A nanobody against a DUF3219 family protein

The surface this nanobody covers combines the face of a helix, some neighbouring strand residues and a loop, with aromatic side chains scattered among them. It belongs to our target, a DUF3219 family protein from Bacillaceae, of which the sequence here may be a single domain. All the structures and binding effects that follow are inferred by computation, and none is observed in an experiment.

The target sequence: MKDTVLLNQTELKPYSFKKETADNGAVKITMDFKVHSSNYHEITTLLYNQTLEVNVLGEDLSFKGTIINYSASLTNLYVEGAAGDFHLELLEIQ

The starting nanobody: QVQLQESGGGVVGPGGSLRLACAFSGRAFRDYDIAWFRQTPGEERDFVAAIGAYLGITSYGDFVEGRFTITRDNAKNTVNLQMNFLKPEDTADYYCAAKHGDDPSLEFDYWGQGTQVTVSS

This is the structural model for those sequences.
Amino acid sequence: MKDTVLLNQTELKPYSFKKETADNGAVKITMDFKVHSSNYHEITTLLYNQTLEVNVLGEDLSFKGTIINYSASLTNLYVEGAAGDFHLELLEIQ
Amino acid sequence: QVQLQESGGGVVGPGGSLRLACAFSGRAFRDYDIAWFRQTPGEERDFVAAIGAYLGITSYGDFVEGRFTITRDNAKNTVNLQMNFLKPEDTADYYCAAKHGDDPSLEFDYWGQGTQVTVSS
Repeated sequence: MKDTVLLNQTELKPYSFKKETADNGAVKITMDFKVHSSNYHEITTLLYNQTLEVNVLGEDLSFKGTIINYSASLTNLYVEGAAGDFHLELLEIQ
Repeated sequence: QVQLQESGGGVVGPGGSLRLACAFSGRAFRDYDIAWFRQTPGEERDFVAAIGAYLGITSYGDFVEGRFTITRDNAKNTVNLQMNFLKPEDTADYYCAAKHGDDPSLEFDYWGQGTQVTVSS
């Protein structure tokens, strides 16, 4: 549930996490995490990569993945120390 | 080198709609965060909406309450703000602003001259 997830070298501590296996056996993870104005830039730059090395420390799970879906809640991320929610879905590259 | 020009302002009745445009001149439009701010005389500017570089994530000021939509067209180097259900309190000068997406600061470096939106009863 509250596993630490590393995307490349960046640590995320999602408040919601789900692991699934797709029809072709590929791992899919879905997670929600907080984003603050102080780290928003780092997160968007990270997620712009074509592929990500995914490590889920509590699950002893590691794979190379790609983003198949994302969304963010509306907040004042560009003004004052606002925070928002980020939803991310990653699929293992076969 | 980066220059911004707003257009689309005007006078409209309550409940009406306007579509603002921000024309970006310069290199690498895709790499810029683009935002709209508004200001009434004697007040500090308020954040209205932004659309980020790279992933294009949008963010809106609390007072927007789902009434405005920001979009970007990287082929035309423009950002549009569709404003619906306008209220008299939306009356203000609206400014387009830009900053490079790699800049971790929340301060915007480039500003347009503004376009007036007036919502009269």

We number each chain sequentially, without an antibody numbering scheme. At the start, the binder's CDR2 lies against the target's helix and strands, while residues from CDR1, CDR2, CDR3 and the framework gather around target Y78 in the loop. Each round makes one substitution in the working design, the best so far, and is judged against it.

We begin in CDR3 with D103S, and predicted affinity increases. Both the aspartate and the serine only graze target H41, but neighbouring binder P104 now rests against that histidine. A smaller, uncharged residue may let the loop settle closer. We carry S103 forward.

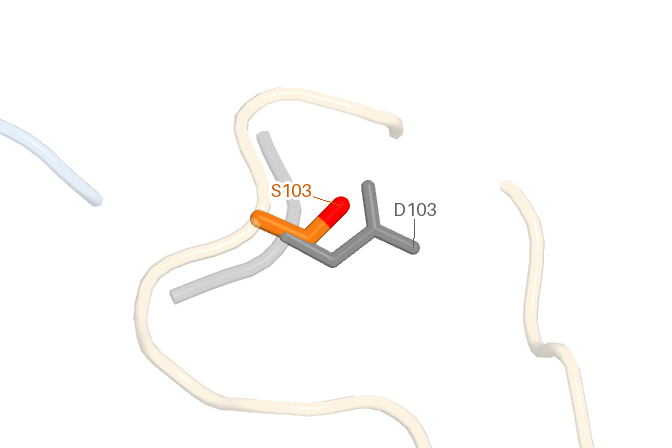
D103S, with the old side chain in gray and the new in orange; target residues are blue in these close-ups, though none is near enough to appear here. Only one of the repeated predictions is pictured each time, with dashes for its possible hydrogen bonds; the description keeps to bonds found in a majority of the models.

At the same position, S103N is predicted to be harmful. Serine brushes target H41, whereas the asparagine variant cannot be placed reliably on the target. Asparagine is neutral but about as large as aspartate, which suggests that size matters here. Serine stays.

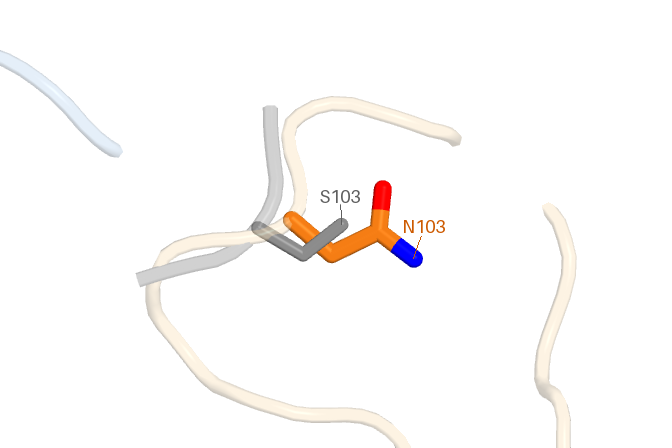
S103N, with no target residue close enough to be drawn.

Next door we try P104S, and predicted affinity increases. Serine lies against target H41 as proline did, and binder L106 gains contact with target V79. Meanwhile binder I57 leaves target Y40, and binder S59 loses hydrogen bonds to the backbone of target L74 and N76. These mixed changes do not explain the gain, though removing proline's ring may free CDR3 to fit better. S104 joins the working design.

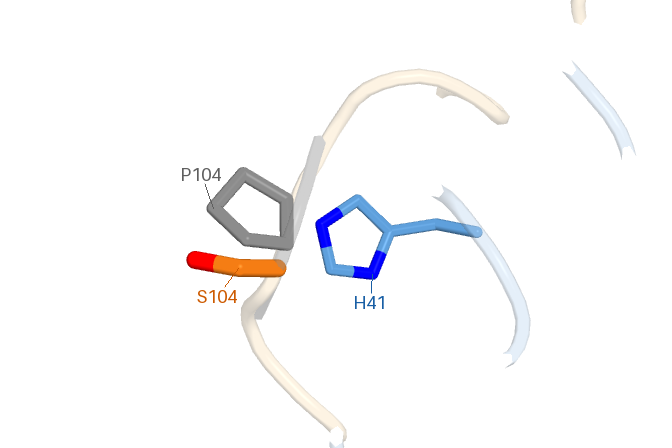
P104S beside target H41.

Moving to CDR2, I57D is predicted to be very harmful. Isoleucine sits against target Y70, A72, L74 and F86, a largely hydrophobic patch, and with aspartate no dependable complex emerges. Burying a carboxylate there would probably cost it its water with little in return. We keep I57.

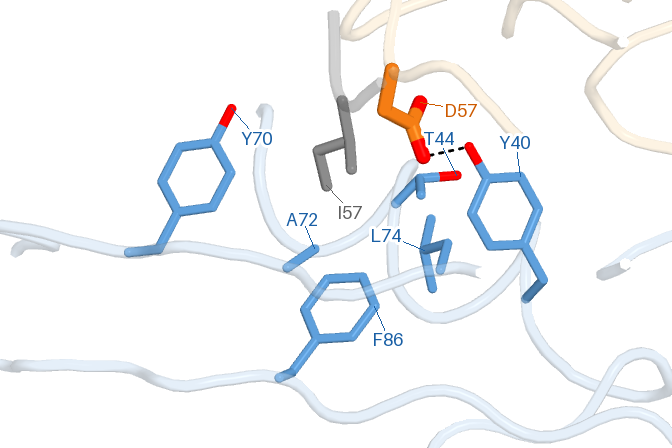
I57D among target Y40, T44, Y70, A72, L74 and F86.

With S59R, also in CDR2, predicted affinity decreases sharply. The serine nestles against L74 and T75 of the target loop, while the arginine variant has no trustworthy placement. Its long, charged side chain may be more than this spot can accommodate, and it is set aside.

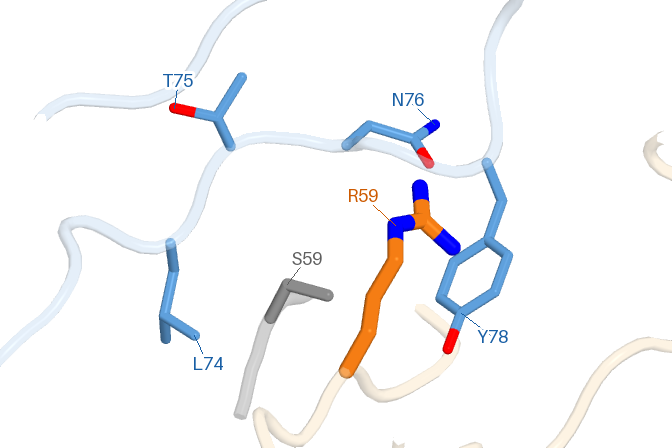
S59R near target L74, T75, N76 and Y78.

The CDR2 substitution Y54N brings a large decrease in predicted affinity. Tyrosine lies against T45 and Y48 on the target helix, and with asparagine the binding arrangement becomes uncertain. A short amide presumably cannot replace the broad surface of an aromatic ring. Y54 remains.

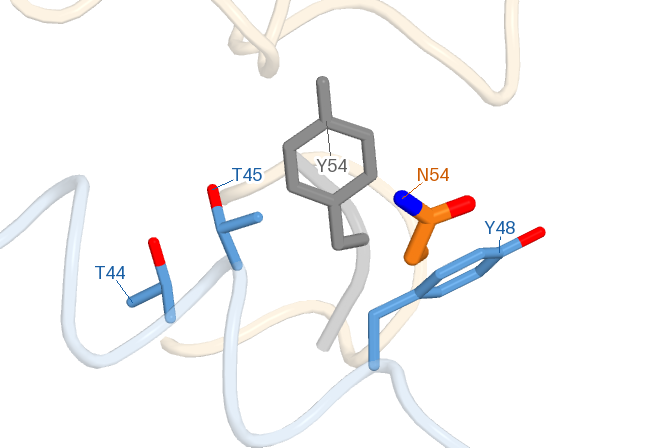
Y54N with target T44, T45 and Y48.

Back at position 59, S59Q is predicted to be helpful. Glutamine keeps the contact with target L74, gives up T75, and hydrogen bonds to the backbone of target N76 and L77. Its neutral amide can both donate and accept, and it seems to have the reach for this loop without arginine's extra length and charge. Q59 goes into the working design.

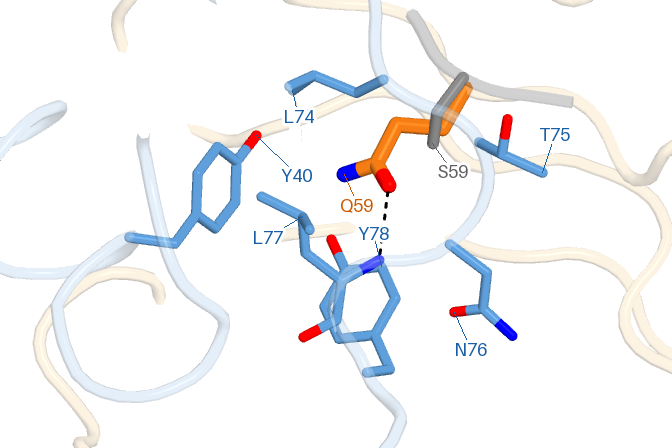
S59Q with target Y40 and the loop from L74 to Y78.

Now comes Y54W, and predicted affinity decreases. Tyrosine in the current model contacts target Y48; tryptophan touches both Y48 and T45, while binder D102 loses its hydrogen bond to T45. The larger ring may disturb its neighbours, so being aromatic is apparently not enough. We stay with tyrosine.

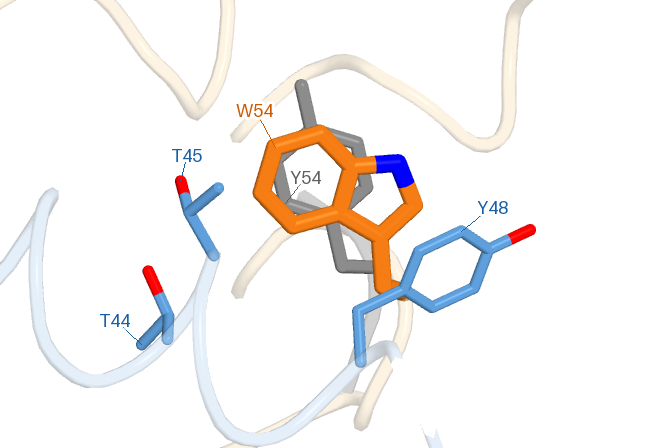
Y54W with target T44, T45 and Y48.

Returning to CDR3, S103A is predicted to be harmless, with no clear gain either. Alanine skims target H41 just as serine does. The hydroxyl therefore looks dispensable, and smallness best accounts for the residues tried here. The working design retains serine.

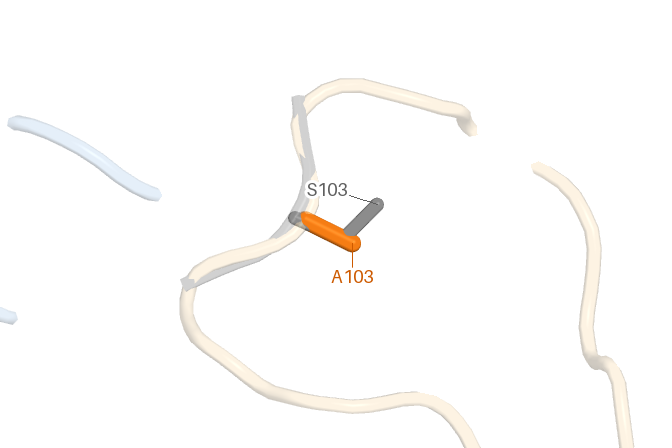
S103A, with no target residue within drawing range.

For I57P, predicted affinity decreases steeply. Isoleucine contacts target L74 and F86, and the proline variant yields no convincing complex. Proline is nonpolar, but it has less reach and constrains the backbone, so it may distort CDR2 as well as leave the patch uncovered. We discard it.

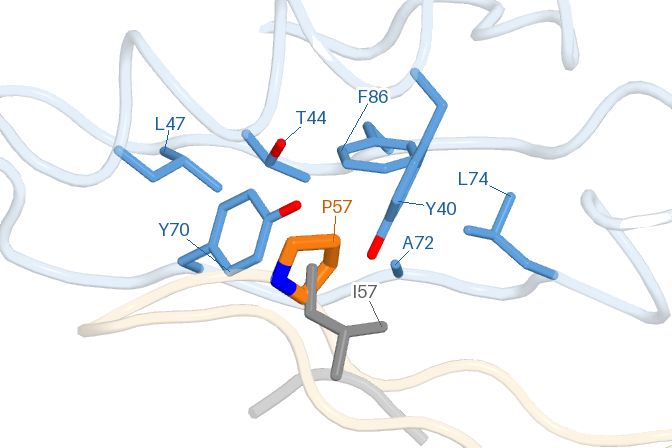
I57P among target Y40, T44, L47, Y70, A72, L74 and F86.

The substitution I57V is predicted to be harmful, though less so than proline. Valine, shorter by one carbon, still meets target F86 but no longer L74, and binder L55 loses its side-chain contact with target Y70. The patch seems to reward being filled fully. Isoleucine stays.

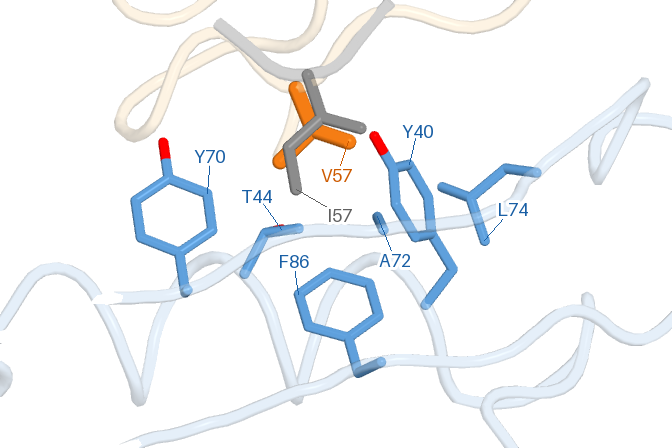
I57V among target Y40, T44, Y70, A72, L74 and F86.

With I57R, we see a large decrease in predicted affinity. Isoleucine's contacts with target L74 and F86 give way to a complex that cannot be modelled with confidence. Taken with aspartate, this suggests that the patch suits neither sign of charge. I57 is retained.

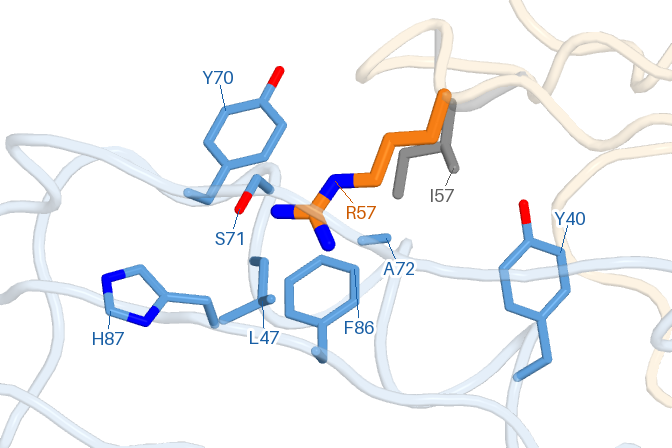
I57R laid onto the earlier design's pose, with target Y40, L47, Y70, S71, A72, F86 and H87.

Toward the end of CDR3, F108W is predicted to be harmful. Either ring lies against target Y78, but with tryptophan, binder L106 loses touch with target S37. The extra bulk finds no new partner and may nudge the leucine aside. We keep F108.

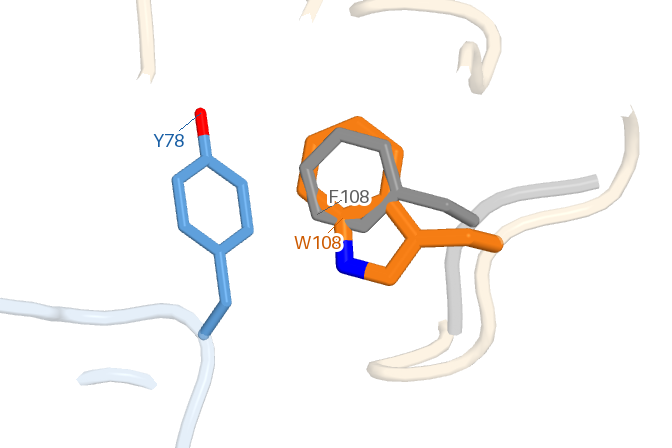
F108W beside target Y78.

Earlier in that loop we make D102S, and predicted affinity increases. Aspartate hydrogen bonds to target T45, whereas serine makes only glancing contact with H41 and T45. The contacts alone do not explain this. Perhaps the bond never repays the cost of drawing a charge out of water, which also makes its loss a doubtful explanation for the Y54W result. We carry S102 forward.

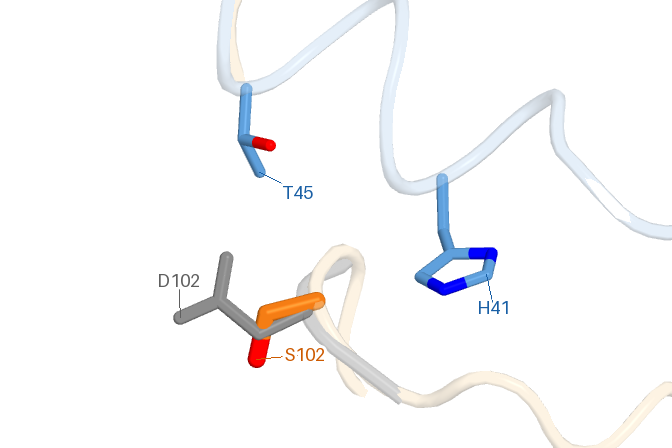
D102S near target H41 and T45.

The adjacent substitution, G101L, is predicted to be very harmful. Glycine lightly touches target H41 and T44, and leucine just reaches H41 and T45. Binder Q59 gains a hydrogen bond to target Y40, but binder L55 comes away from target T44 and Y48, and binder S104 from H41. The added side chain may prop both loops off the helix, or CDR3 may need glycine's flexibility. G101 stays.

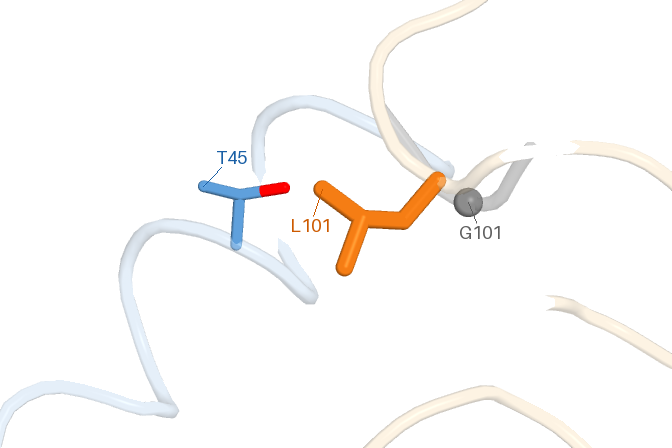
G101L beside target T45.

In CDR2, L55V decreases predicted affinity. Leucine contacts target T44, L47, Y48 and Y70, and its backbone hydrogen bonds to Y70. Valine preserves all of this except the T44 contact, so the shorter side chain probably leaves part of the site unfilled. We keep leucine.

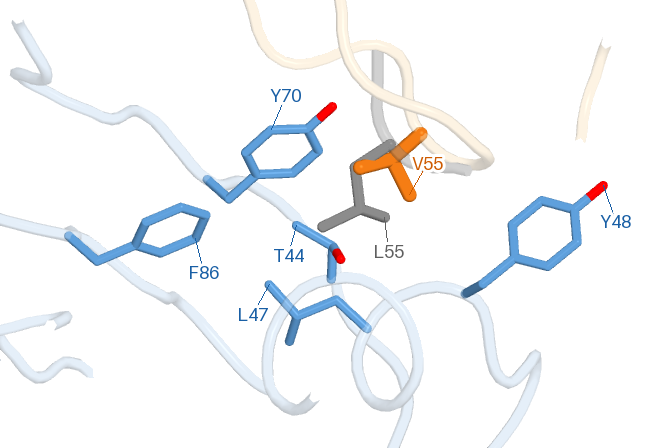
L55V among target T44, L47, Y48, Y70 and F86.

The best design overall thus carries S59Q, D102S, D103S and P104S. Its predicted affinity is much higher than that of the starting nanobody, although the modelled interface is only moderately confident.

The final sequence: QVQLQESGGGVVGPGGSLRLACAFSGRAFRDYDIAWFRQTPGEERDFVAAIGAYLGITQYGDFVEGRFTITRDNAKNTVNLQMNFLKPEDTADYYCAAKHGSSSSLEFDYWGQGTQVTVSS

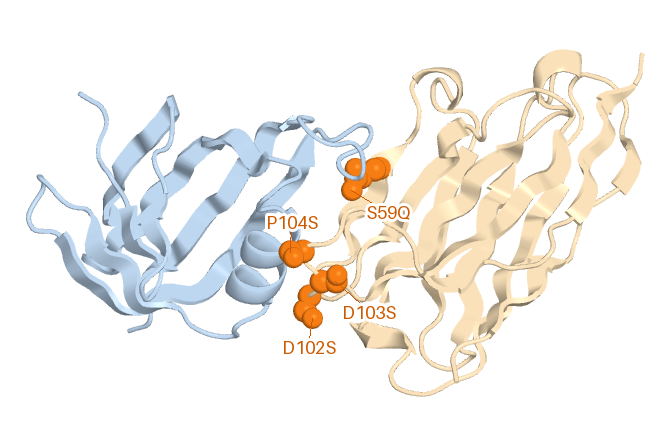
The whole final complex, with the target in pale blue, the binder in pale orange and the side chains that differ from the start as orange spheres.

So what does this target want? Along its helix and strands, the predictions favor well-fitted nonpolar and aromatic side chains from CDR2: binder Y54 against target Y48, binder L55 spanning target T44, L47, Y48 and Y70, and binder I57 against target F86. They disfavor shortening any of these, enlarging position 54 to tryptophan, or putting a charge or proline at 57.

At the target loop, they favor glutamine at binder position 59, whose neutral amide reaches the backbone of target L77, and they strongly disfavor arginine. Target Y78 is surrounded by binder D33, which hydrogen bonds to it, and by F47, A50, K99, L106 and F108. Of these only F108 is tested, and there phenylalanine is preferred to tryptophan.

Facing target H41 and T45, the predictions favor a CDR3 of small, uncharged residues: glycine at 101, serine at 102, serine or alanine at 103, and serine rather than proline at 104. Bulk and aspartate are the things to avoid in this stretch, even where aspartate offers a hydrogen bond.